Designing a minibinder for a cyanophycin synthase-like domain

The target is a cyanophycin synthase-like N-terminal domain-containing protein from Parvibacter caecicola: MQLTTAMLKMPMKTDNPPFLFVEKVQFGAGRMTVLVRMASQAAETTPQQVRLLLERYPDLPHHACVNDEGPTFAAVMDHTSTAHLLEHLIISQQLRLSPAAPAFSASAPVPLYFRGATTWVSRAEGRARIEVDFADDLIALEALHNALADLSCLAP

The starting binder has 67 residues: MLIDKLIKIYKEEIGDDEKEMVAVLNRFLDILAVMPDLDVDDPEAVERVKRMLRKYLEKYKKEKAAQ

Structure prediction before any mutation:
Amino acid sequence: MQLTTAMLKMPMKTDNPPFLFVEKVQFGAGRMTVLVRMASQAAETTPQQVRLLLERYPDLPHHACVNDEGPTFAAVMDHTSTAHLLEHLIISQQLRLSPAAPAFSASAPVPLYFRGATTWVSRAEGRARIEVDFADDLIALEALHNALADLSCLAP
Amino acid sequence: MLIDKLIKIYKEEIGDDEKEMVAVLNRFLDILAVMPDLDVDDPEAVERVKRMLRKYLEKYKKEKAAQ
């Protein structure tokens, strides 16, 4: 029996924020790698965007984060790359979606259950590489999908 | 067409229950929005797709049984 296209929704690009495009997703060695391209006007976060995200992601300031300014993501989260913000949104989503992950408290440091790193591939082109630990690739993909949708809701 | 290839993969790996297939494939199509480089002619990608479809079917069946 053949399904009609009327029963399947079209592949959707509308959940991506208009200022950040996913170019590639790879899995290997317990890491999910996401290559993104960001529009130049939205390549860095603002305090206003982060403030709105904190309603959905109260754990965000407590994430462990290697940076030059402080011990957690709080030190940089309102003035870092949008790709770096997306890394931490993916980590938060994986924590809430993973049945084995410990519960977290918004008032306590978030454990390093999923580590991540974000680096520029080409700052001039707005291209960055996000790497995040994963245990289950479907959970990691769902985390990416949900993180992008939440980021899109905050697009200027 | 990508949708036709996904239907073929589903039928080969799982079966041809139309209601289950539509539910599982619609969930999988949400994920495709974040994987623009997925090539369903690549054998490694096909094996990943098969595993994903089985996991979504298990999820669908659990949700239906909880109703």
């Amino acid at each position: 029996m053949q399904l009609t296209t009327a029963m399947l929704k079209m592949p959707m690009k509308t959940d991506n924020p208009p200022f950040l495009f996913v170019e590639k997703v790879q899995f290997g060695a317990g890491r999910m790698t996401v290559l993104v391209r960001m529009a130049s006007q939205a390549a860095e976060t603002t305090p206003q965007q982060v403030r709105l995200l904190l309603e959905r992601y109260p754990d965000l300031p407590h994430h462990a984060c290697v940076n030059d300014e402080g011990p957690t993501f709080a030190a940089v989260m309102d003035h870092t790359s949008t790709a770096h913000l997306l890394e931490h949104l993916i980590i938060s989503q994986q924590l809430r979606l993973s049945p084995a992950a410990p519960a977290f408290s918004a008032s306590a440091p978030v454990p390093l259950y999923f580590r991540g790193a974000t680096t520029w591939v080409s700052r001039a082109e707005g291209r960055a590489r996000i790497e995040v630990d994963f245990a289950d690739d479907l959970i990691a993909l769902e985390a990416l999908h949900n993180a992008l949708a939440d980021l899109s809701c905050l697009a200027p | 067409m990508l949708i036709d290839k996904l239907i073929k993969i589903y039928k080969e790996e799982i079966g041809d229950d139309e209601k289950e297939m539509v539910a599982v494939l619609n969930r999988f199509l949400d994920i495709l929005a974040v994987m623009p480089d997925l090539d369903v002619d690549d054998p490694e990608a096909v094996e990943r797709v098969k595993r994903m479809l089985r996991k979504y079917l298990e999820k669908y069946k659990k949700e239906k049984a909880a109703q």

The binder's second helix lies against target L3, M7, L8, L141 and H145. The following loop reaches the target strand from V22 to V25, and the third helix faces target L138 and the acidic D136, D137 and E142. All structures and binding effects here are computed and would need checking by experiment. Each design mutates the baseline, the best binder so far, and is compared with it.

1. Do V22F and V34I together make the complex less stable? Yes, predicted stability falls. Binder V22, in helix 2, rests on target L3, M7 and L8, while loop residue V34 meets target L144, H145 and L148. Both replacements add bulk and may crowd these patches, but the design has no reliable placement to show it.

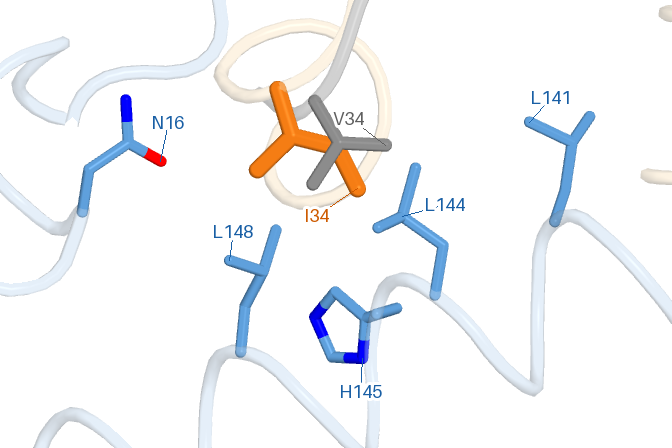
V34I near target L141, L144, H145 and L148, with the old side chain gray, the new one orange and target residues blue. Each close-up shows one of several predicted models, with close polar atoms joined by dashes; some don't hold up in repeat predictions, and the text doesn't count them.

2. Does D37S push affinity up or down? Down, by prediction. The binder's loop aspartate lies against target K24 and hydrogen-bonds to the backbone of target V25. Serine is shorter and uncharged, so it may hold this strand less well, though its contacts are uncertain.

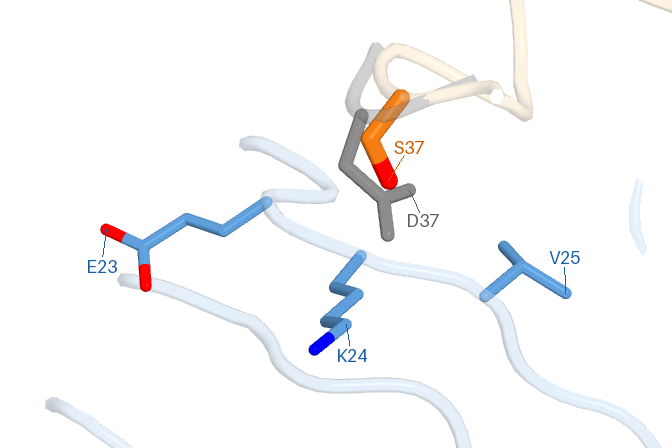
D37S beside target E23, K24 and V25.

3. Is V22M bad news for binding? Yes, modelled binding suffers, and no dependable pose emerges. Methionine is still hydrophobic, but longer and more flexible. The patch formed by target L3, M7 and L8 may prefer compact valine.

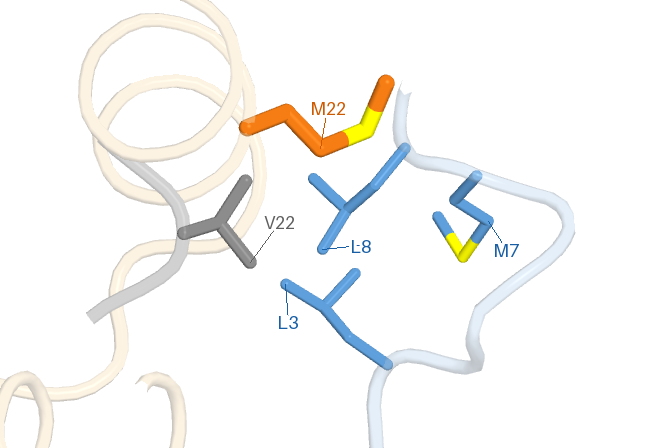
V22M beside target L3, M7 and L8.

4. Will A33I with R51Y improve, impair or maintain binding? The pair likely impairs it. Binder A33, at the end of helix 2, only grazes target N16, whereas R51 in helix 3 forms a salt bridge with target D137. Tyrosine cannot supply that charge, a plausible cost, but the docking is uncertain and neither mutation is tested alone.

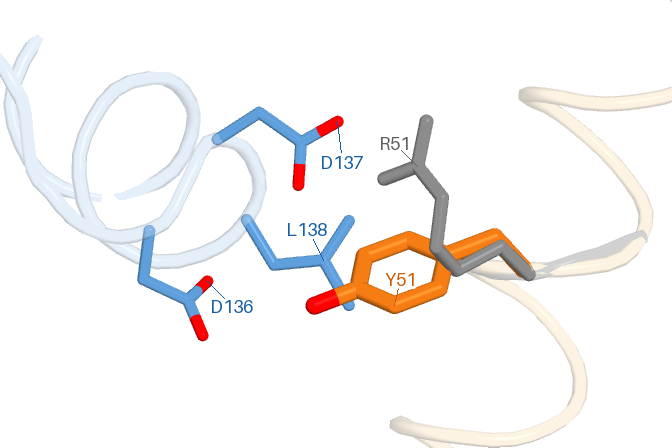
R51Y, laid onto the earlier design's pose, near target D136, D137 and L138.

5. Do L29Q and D37Q weaken the association? Yes, it is predicted to be less stable, with no clear binding arrangement. Binder L29, in helix 2, only brushes target K9 and P11. The mutations make that position polar and remove the negative charge beside target K24, and either could be responsible.

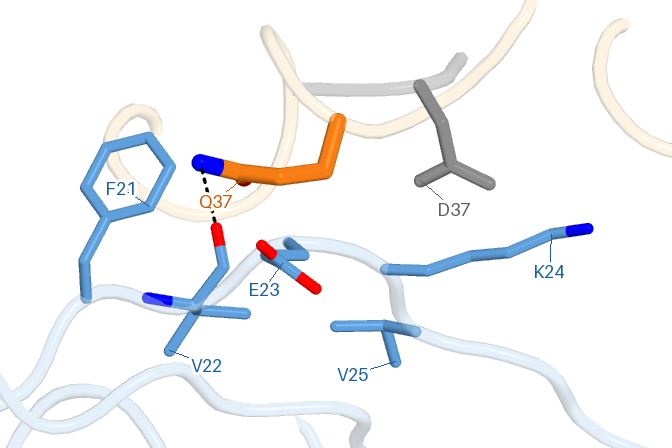
D37Q beside the target stretch from F21 to V25.

6. Which way would you expect E18L and R48K to move affinity? The computed direction is down. Binder E18, in helix 2, lies on target L3, and R48, in helix 3, sits just within reach of target F27 and D137. Leucine seems a natural partner for leucine, and lysine keeps the charge, yet the complex cannot be placed with confidence.

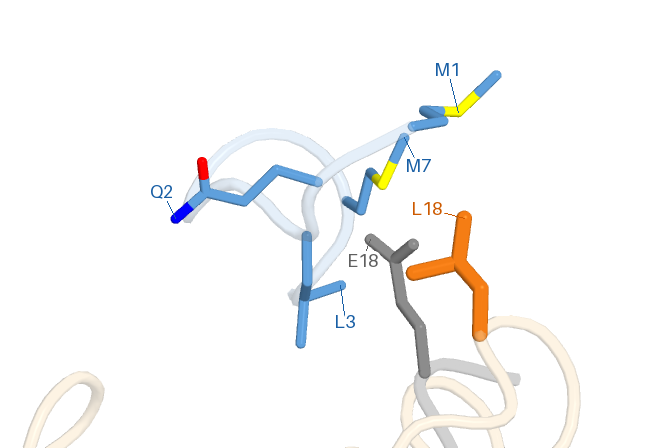
E18L near target M1, Q2, L3 and M7.

7. Are L29R and D37T bad news? No, the prediction is about neutral. Binder R29 hydrogen-bonds to the backbone of target M7, L8 and M10 and lies against target L8 and M12, while T37 keeps only a faint hold on the strand. The binder shifts, gaining a salt bridge from its D4 to target K9 but losing N26's hydrogen bonds to the target backbone. Gains and losses appear to cancel, and the baseline stays.

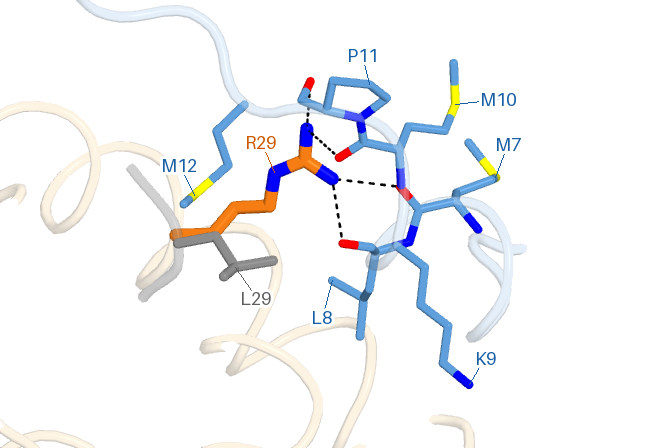
L29R beside the target stretch from M7 to M12.

8. What is your estimate for R48K alone: better, worse or unchanged? Binding is likely worse, and the pose is unresolved. Arginine's slight contact with target F27 and D137 does not explain this, though its broad, flat tip may suit them better than lysine's. R48K could therefore account for design 6, leaving the effect of E18L open.

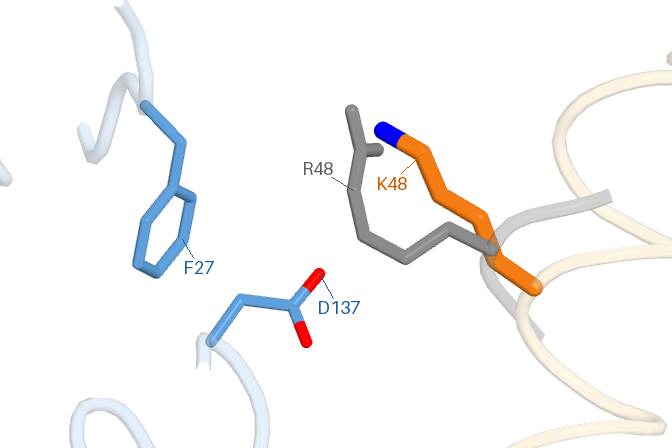
R48K near target F27 and D137.

9. Does M52I destabilize the complex? No, computed stability is about the same. In binder helix 3, methionine touches target L138 and L141, while isoleucine reaches only L138. Keeping a sizable hydrophobic side chain seems enough here, but the mutation is not kept.

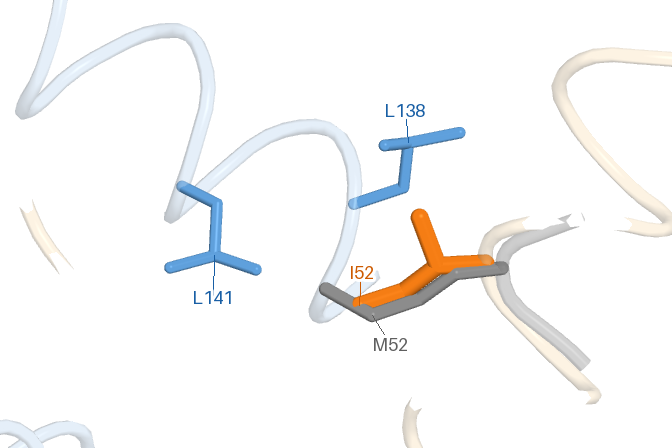
M52I beside target L138 and L141.

10. Would you say K11R with M52N raises or lowers affinity? It lowers predicted affinity and leaves the binder's position in doubt. Binder K11, in helix 1, hydrogen-bonds to the backbone of target M1, which arginine could in principle also do. Polar asparagine facing target L138 and L141 is the likelier problem, although this pair cannot prove it.

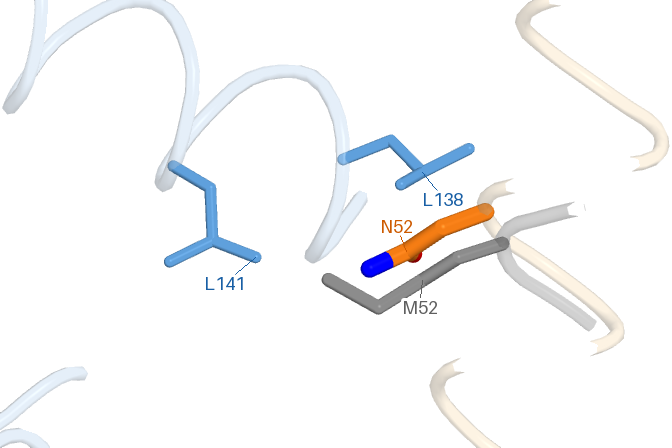
M52N beside target L138 and L141.

11. Do D30Y and K55R spell trouble? Yes, binding is expected to suffer. Binder D30, in helix 2, pairs with target K9 and touches H145. Binder K55, in helix 3, pairs with target D136 and touches L138. Tyrosine trades charge for bulk and arginine reshapes a charged tip, but no trustworthy pose separates their effects.

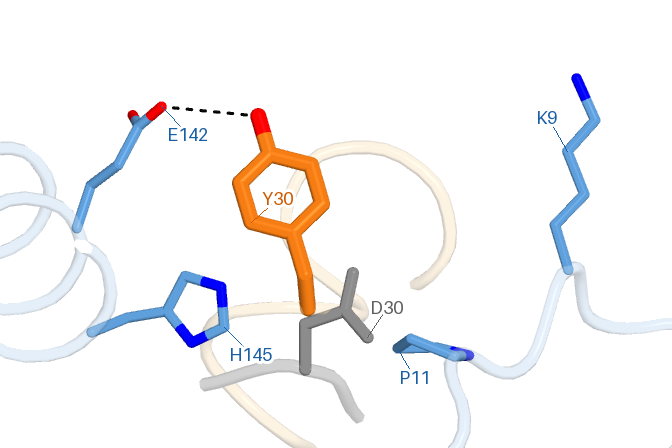
D30Y near target K9, P11, E142 and H145.

12. Does D30H improve, impair or maintain binding? It likely impairs it, and its contacts cannot be read reliably. Like tyrosine, histidine puts a ring where a small acid sat between target K9 and H145. Either the bulk or the missing charge may be at fault.

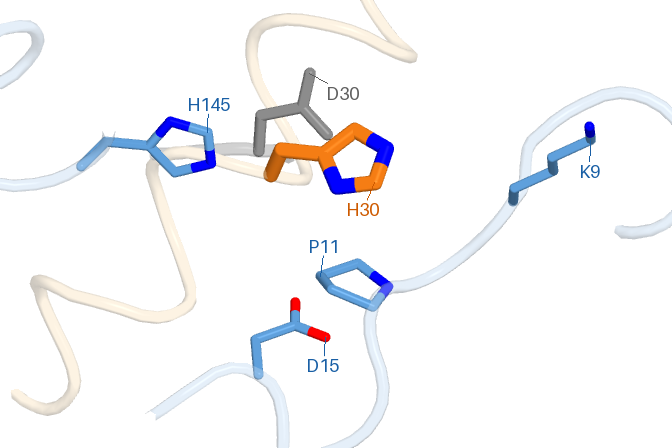
D30H near target K9, P11, D15 and H145.

13. Is the association less stable with V22L and M52V? Yes, according to the prediction, which finds no convincing pose. Binder V52 may be too short for target L138 and L141. Meanwhile, every larger residue tried at binder position 22 has come in a poorer design, suggesting limited room by target L3, M7 and L8.

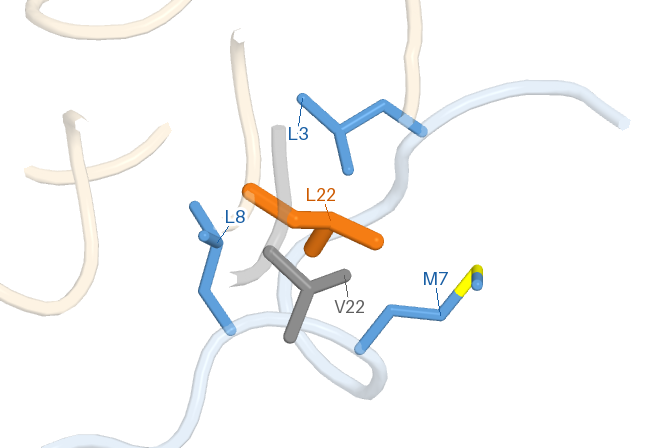
V22L beside target L3, M7 and L8.

14. Do E18L and A33M send affinity up or down? Up, by a large predicted margin. Binder L18 touches target M1, L3 and M7, where glutamate reached only L3. Binder M33 rests on target H145, and L29 gains target L8. Wider hydrophobic contact appears to outweigh the losses, including the salt bridge from binder D30 to target K9. The credit cannot be divided, and both mutations enter the new baseline.

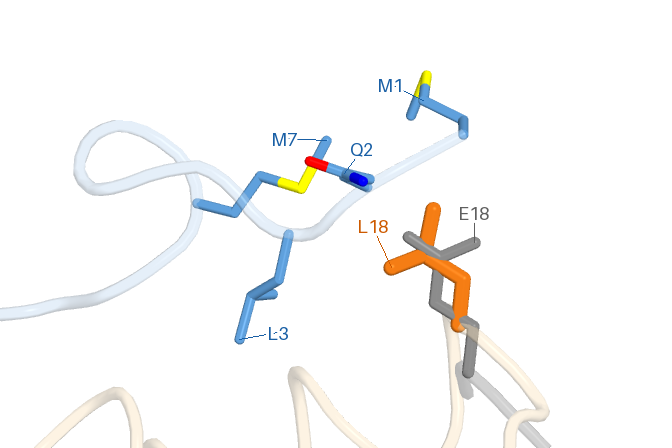
E18L near target M1, Q2, L3 and M7.

15. Is L29A with D37N bad news? Yes, modelled binding suffers greatly. Binder A29 keeps target P11 but loses L8, and M33 comes away from target H145. Binder N37 still meets target K24 and adds a hydrogen bond to V25's backbone, but lacks aspartate's charge. Lost packing, lost charge or both may explain the drop.

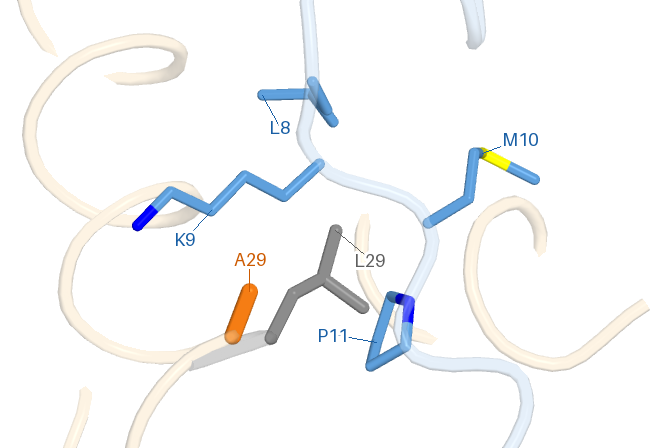
L29A near target L8, K9, M10 and P11.

16. Will N26Q improve, impair or maintain binding? It likely improves it greatly. In helix 2, binder N26 hydrogen-bonds to the backbone of target M7 and K9 and rests on L8, whereas glutamine hardly reaches L8. The binder shifts, so its I3 meets target T5 and its I7 and V22 meet target L8, while its L18 loses target M1 and its L29 loses target L8. The gain may come from this reseating, since the local contacts do not explain it. N26Q is kept.

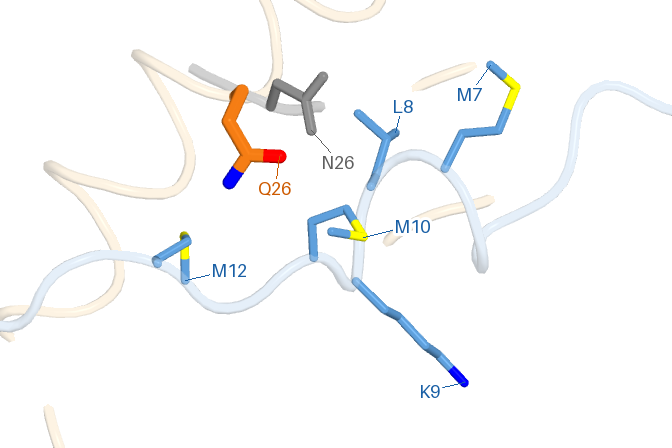
N26Q near target M7, L8, K9, M10 and M12.

The best design carries E18L, N26Q and A33M, and is predicted to bind far better than the start, with a confidently modelled interface: MLIDKLIKIYKEEIGDDLKEMVAVLQRFLDILMVMPDLDVDDPEAVERVKRMLRKYLEKYKKEKAAQ

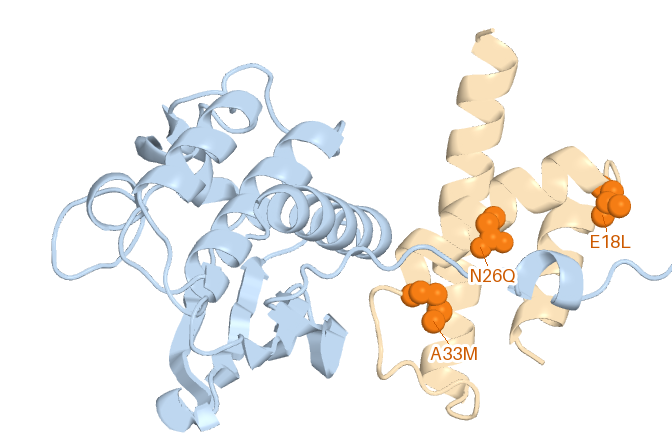
The final complex, with the target pale blue, the binder pale orange and the side chains that differ from the start as orange spheres.

What does this target want? The predictions favor hydrophobic cover for target L3, T5, M7 and L8, supplied by binder I3, I7, L18, M21, a compact V22 and L25. Glutamine is favored over asparagine at binder position 26, despite making little contact. A second hydrophobic group, binder I31, V34, M35 and M52, covers target L138, L141, L144 and H145, with isoleucine tolerated at 52.

Around these patches, the predictions favor keeping binder P36 and D37 against the target strand, and positive R48, R51, K55 and K59 facing target D136, D137 and E142. They argue against methionine at binder position 22, histidine at 30, serine at 37 and lysine at 48. Other enlargements at 22, tyrosine at 51, and small or polar residues at 52 also look risky, though they appear only alongside another mutation.